We begin with a 70-residue minibinder, modelled with its strands and its helix lying against a helical face of the gammaproteobacterial heat shock protein YciM.

The target sequence is: MAERLVKLGKEKHRGEIANFWCELALQQMAANDLDKAMALLRKGAAADRTSARVSIMMGRVWMEKGDYAKAVESLERVIDQDKELVGETLEMLQTCYQQLGKTDEWEVFSAPLRGGERRGDRRTDAGADP

The starting binder is: SELRVFPRPPSPSEGFMRVARTPREGPDGESRQEVRLRLASGKLVDFSAPLSLSDDEVVAAFERALEAAR

Predicted starting complex, target first:
Amino acid sequence: MAERLVKLGKEKHRGEIANFWCELALQQMAANDLDKAMALLRKGAAADRTSARVSIMMGRVWMEKGDYAKAVESLERVIDQDKELVGETLEMLQTCYQQLGKTDEWEVFSAPLRGGERRGDRRTDAGADP
Amino acid sequence: SELRVFPRPPSPSEGFMRVARTPREGPDGESRQEVRLRLASGKLVDFSAPLSLSDDEVVAAFERALEAAR
């Protein structure tokens, strides 16, 4: 009984636990301790692998460390984690792609995500590559 | 000030208002912290814990507070 309730609580609480790790990481970012902030964010990711907030904050820490490639890797996870957070994430990704000198790749990548698409857009010849 | 609020409010993507950690003097003069935050549901969670706790121990205390607030 008690263990089953604790297990259900953990499933319900994992997003809240991850968010708390994020709050602790914000304190370290404010103190400019980016290595500790990342360590705390890794604990947040372990608590909830679907947390878009963890991915966004890891991306921000990587951007502050100047590793834009790793920032992109973190931020692109948000697209699959939470559609409502994509808008905030796109601004950060744009900055990262600009810093990497990949503005053309950014335009291709971002077009379907910005929501400026009319439904009548011609179907892309996207390859259902094996 | 004793009541520290994070420098930047959470964005809508974060689903929290903010964590406030306020140092307090405890019964035996031990340093404590009052931790307060608002969940995405709008529910307020607060708890008191020794300042000496490691980050993992503070998170465990938060988890207990979540259980109690349900």

Every structure and effect we discuss comes from computation, so each is a plausible prediction that no experiment has verified.

The binder's V35, L37, F47, V58, V59 and F62 gather around the target's F20. Nearby, binder D55 and D56 rest on target W21 and form salt bridges with K36 and K43, respectively. We call the best design so far the template, and each variant is built on it and compared with it.

V19I + A68R is expected to enhance affinity. On the first strand, I19 keeps valine's packing and backbone hydrogen bond with target E23, and also reaches F20. The pose shifts, bringing binder M17 onto target E16, N19 and F20. Position 68 has no steady contact before or after, so extra nonpolar packing is a plausible explanation, although neither edit is tested alone. This becomes the template.

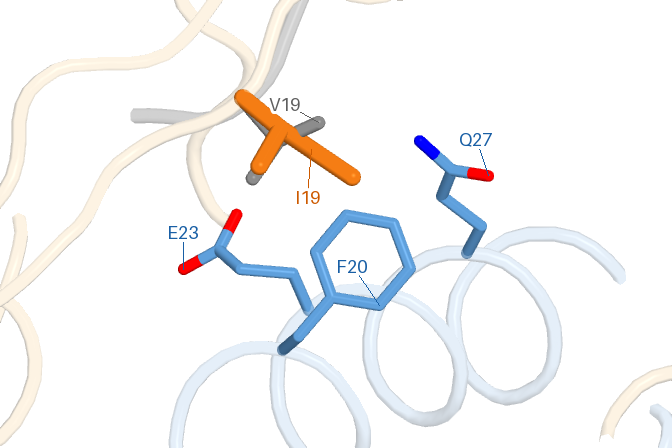
V19I beside target F20, E23 and Q27, with the old side chain gray, the new one orange and target residues blue. In every panel, a dashed line is a polar contact in that particular model; the text follows the consensus of the predictions, so the two can differ.

R64E is predicted to be tolerated, with no real gain. Neither side chain at this helix position holds a contact with the target, which may be why reversing the charge matters so little. We keep the template.

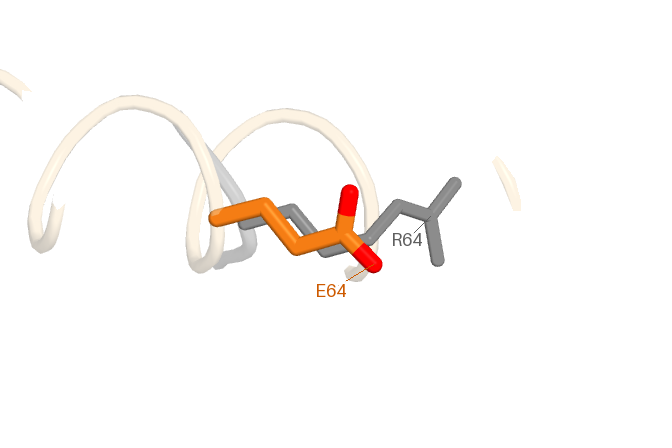
R64E, with no target residue near enough to draw.

F6S + V59L is computed to be unfavorable. Serine gives up the contacts that the binder's loop residue F6 makes in the template with target L26, M29 and R60. In the helix, L59 adds target I17 to valine's F20 and W21, but the pose moves and binder V35 and L37 leave F20. Either loss could matter.

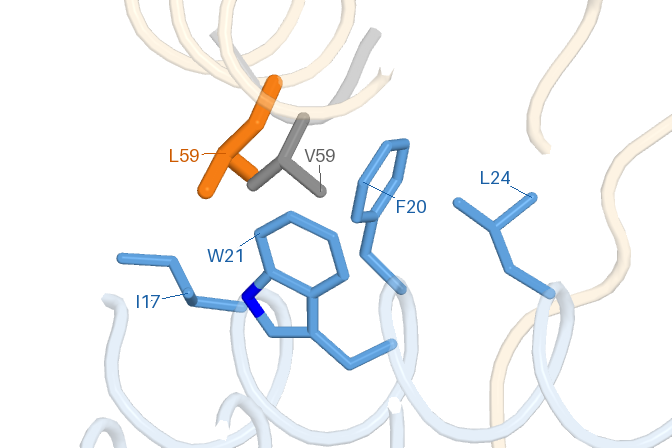
V59L among target I17, F20, W21 and L24.

V59P is far less likely to bind, by the model, which finds no reliable placement for it. Valine lies against target F20 and W21. Proline lacks the backbone NH that a helix needs, so it probably distorts this part of the binding surface.

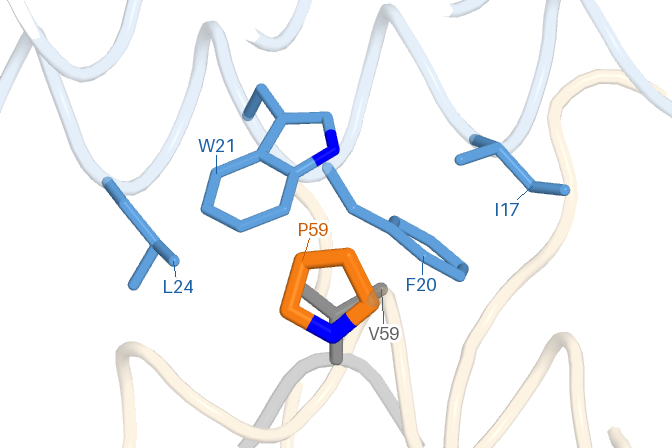
V59P with target I17, F20, W21 and L24.

F62L + R70H is expected to reduce affinity. The helix residue F62 spans target E16 and F20, whereas the smaller leucine reaches only F20. At the binder's tail, histidine removes both a contact and a like-charge encounter with target K12. Thinner coverage at 62 is a possible cause.

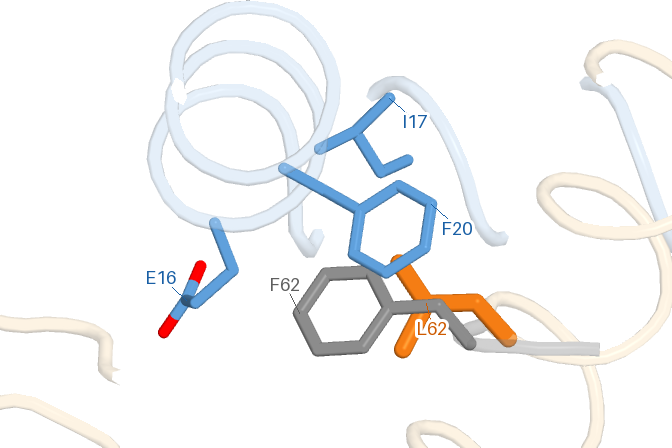
F62L next to target E16, I17 and F20.

V58W is predicted to be severely damaging, and no convincing complex emerges. Valine sits on target F20 amid other binder side chains, where there is probably no room for tryptophan's double ring.

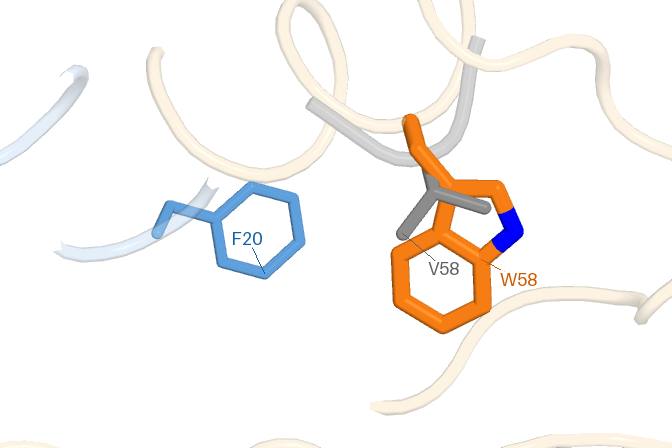
V58W and target F20.

With R18N + D55N, computed affinity is essentially unchanged. On the first strand, R18 only grazes target E23, and asparagine lets go of it. In the helix, N55 preserves the packing on target W21 and L40 and adds L24. D55 has no steady salt bridge in this template, so its charge may be dispensable here. The template stands.

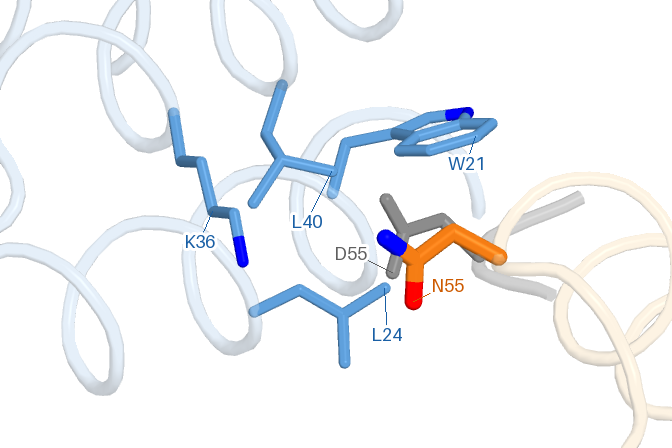
D55N near target W21, L24, K36 and L40.

L39V + L66S is computed to be strongly unfavorable, leaving the binder's position uncertain. In the template, L39 on the second strand meets target E16, and L66 on the helix meets H13. Shortening both, and making one polar, may undermine that end of the interface or the binder's own core.

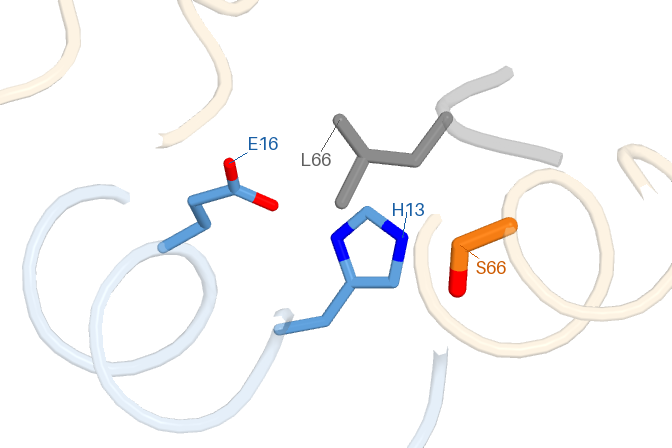
L66S beside target H13 and E16.

P12H + F62W is expected to reduce affinity sharply, and yields no dependable pose. P12 lies in a loop without steady target contact, while F62 fits against target E16 and F20. The larger ring may crowd that fit, though losing proline could also alter the loop.

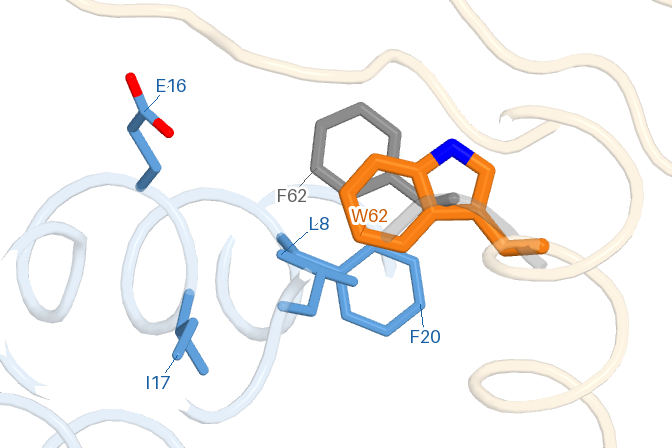
F62W with target L8, E16, I17 and F20.

By the model, L37Y + L39Q is much less likely to bind, and it cannot be placed with confidence. These second-strand leucines cover target F20 and E16, respectively. A bulky phenol and a polar amide probably suit such close packing poorly.

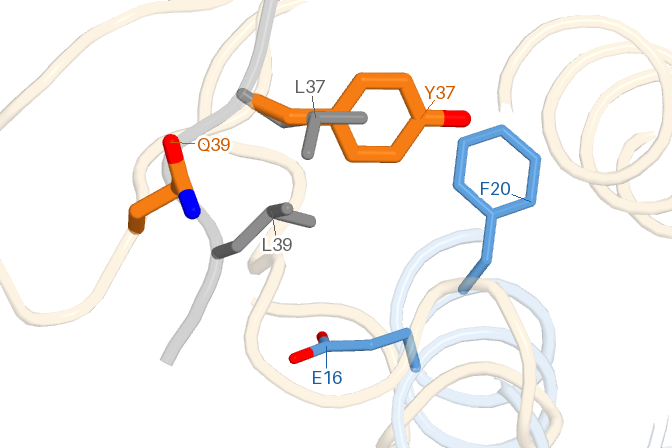
L37Y + L39Q laid onto the template's pose, with target E16 and F20.

R21Y is computed to be neutral. Arginine on the first strand hydrogen-bonds to target Q27, while tyrosine merely brushes it. That bond therefore seems expendable, but we gain no reason to change the template.

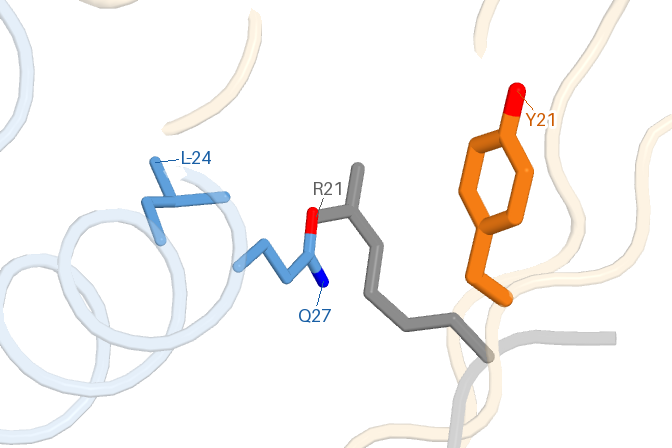
R21Y facing target L24 and Q27.

R21F + D55I is predicted to be damaging. Phenylalanine trades the hydrogen bond to target Q27 for packing on L24, and I55 touches target W21 and L40 just as aspartate does. The pose shifts, but these contacts do not explain the setback.

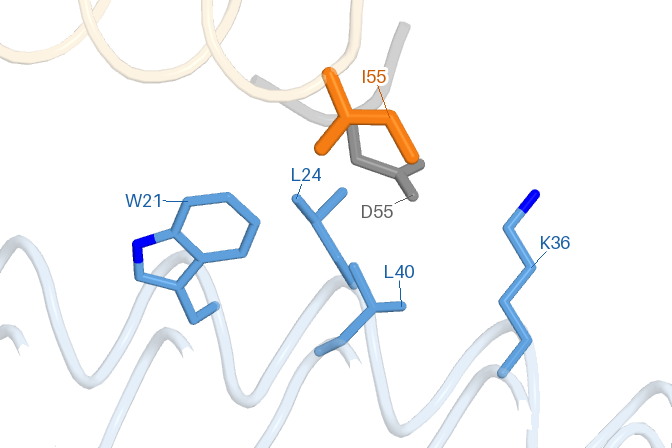
D55I among target W21, L24, K36 and L40.

L39I + R70H is predicted to be tolerated, though no better than the template, which we retain. Isoleucine maintains the contact with target E16, and histidine again withdraws from K12. Since R70H does no evident harm here, F62L becomes the likelier cause of the earlier loss when the two were paired.

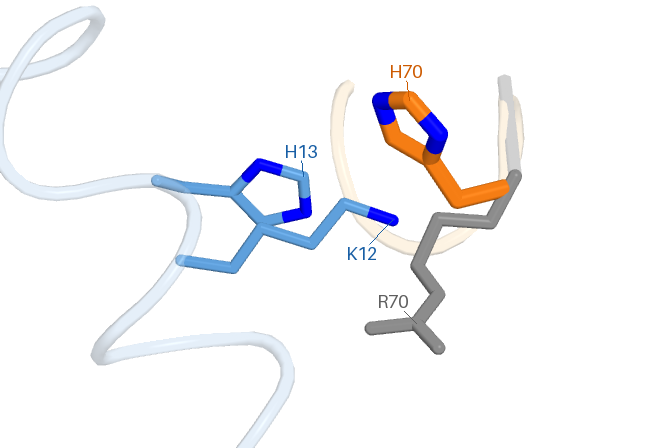
R70H near target K12 and H13.

R21M is computed to be favorable. In place of arginine's hydrogen bond, methionine packs against both target L24 and Q27, while binder M17 leaves E16 as the pose adjusts. A flexible, nonpolar chain may settle onto this patch better than a charged group or a rigid ring. We carry it forward as the template.

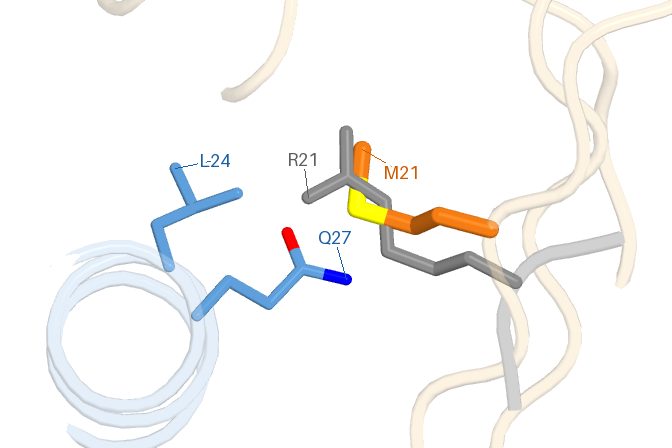
R21M against target L24 and Q27.

V5G + L37I is predicted to be advantageous. Loop position 5 has no steady contact either way, and I37 stays on target F20. Binder M17 regains target E16 and I19's backbone bond to E23 returns, while binder M21 loses Q27 and F47 loses F20. A better-seated first strand may explain the gain, but we cannot credit either edit alone. Both enter the template.

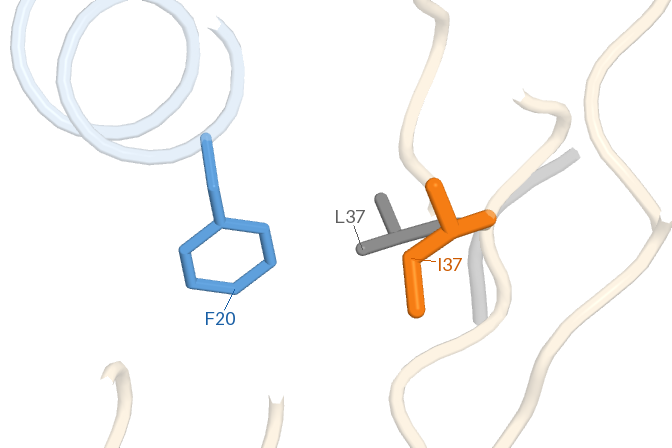
L37I beside target F20.

The model makes I19E + E63W less likely to bind. Glutamate at 19 loses the packing on target F20 and E23 along with the backbone bond, perhaps repelled by E23's matching charge. Binder M17 also leaves target E16, N19 and F20. In the helix, W63 keeps target I17 and adds V6, apparently without making up the difference.

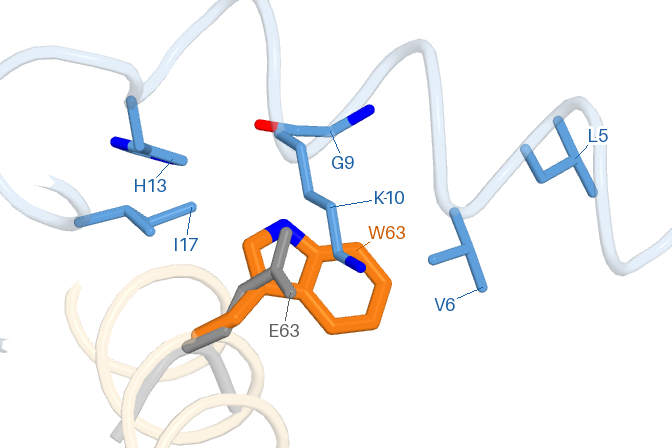
E63W with target V6, K10, H13 and I17 among the residues drawn.

D55N + F62Y is expected to reduce affinity greatly. D55 has a salt bridge to target K36 in this template, which asparagine forfeits. Y62 touches the same target E16, I17 and F20 as phenylalanine, but binder M17 and I19 lose interactions with E23. Because D55N was tolerated earlier, we might suspect the cost of burying tyrosine's hydroxyl, although the lost bridge could contribute.

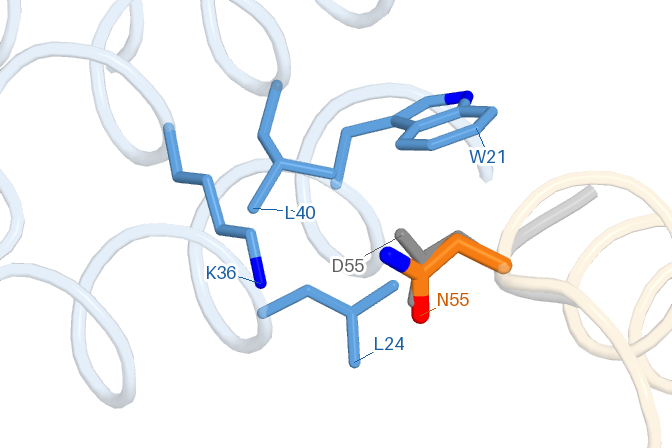
D55N with target W21, L24, K36 and L40.

D56S + L66F is predicted to be highly damaging, with no trustworthy pose. Serine cannot reproduce D56's salt bridge to target K43 and offers less surface to W21. Further along the helix, phenylalanine may be too bulky where L66 meets target H13. Either could be responsible.

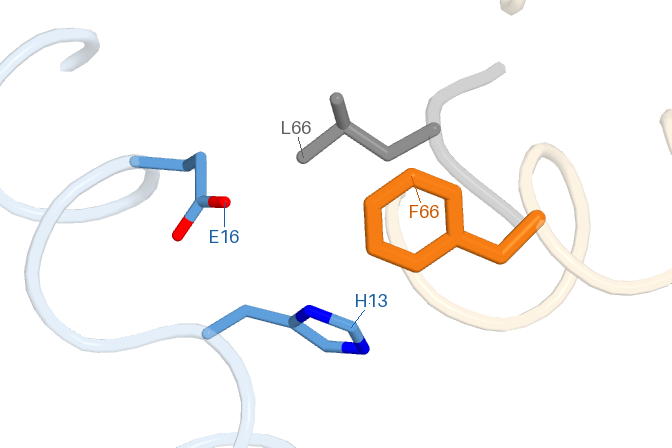
L66F next to target H13 and E16.

L39M + E63Q is computed to be unfavorable. M39 still meets target E16, and Q63 still meets I17. Elsewhere, binder R18's salt bridge and I19's backbone bond to target E23 both disappear, as does R18's like-charge approach to R53. The cost may thus be indirect, through a loosened first strand.

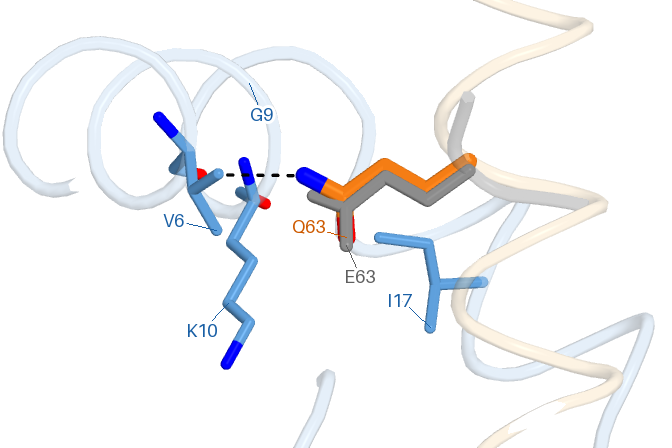
E63Q near target V6, G9, K10 and I17.

The best design overall carries V5G + V19I + R21M + L37I + A68R. By the model, it is far more likely to bind than the starting design, and its interface is predicted with confidence.

Its sequence is: SELRGFPRPPSPSEGFMRIAMTPREGPDGESRQEVRIRLASGKLVDFSAPLSLSDDEVVAAFERALERAR

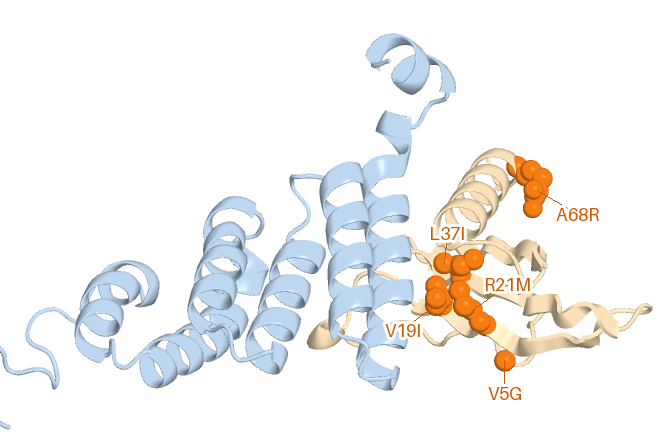
The final complex, with the target pale blue, the binder pale orange and side chains that differ from the start as orange spheres.

So what does this target want? The predictions favor a close, nonpolar fit around its F20, supplied by the binder's M17, I19, V35, I37, V58, V59 and F62. They favor compact side chains at 58 and 59, phenylalanine at 62, and methionine at 21 to cover target L24. Leucine or isoleucine at 39 serves target E16, and leucine at 66 serves H13. Around that center, the best model holds target E23 through R18 and the backbone of I19, and pairs aspartates 55 and 56 with target K36 and K43.

The predictions argue against proline at 59 and tryptophan at 58. More tentatively, because these edits came in pairs, they discourage an acid at 19, bulky or polar replacements at 37 and 39, and any departure from F62 or L66.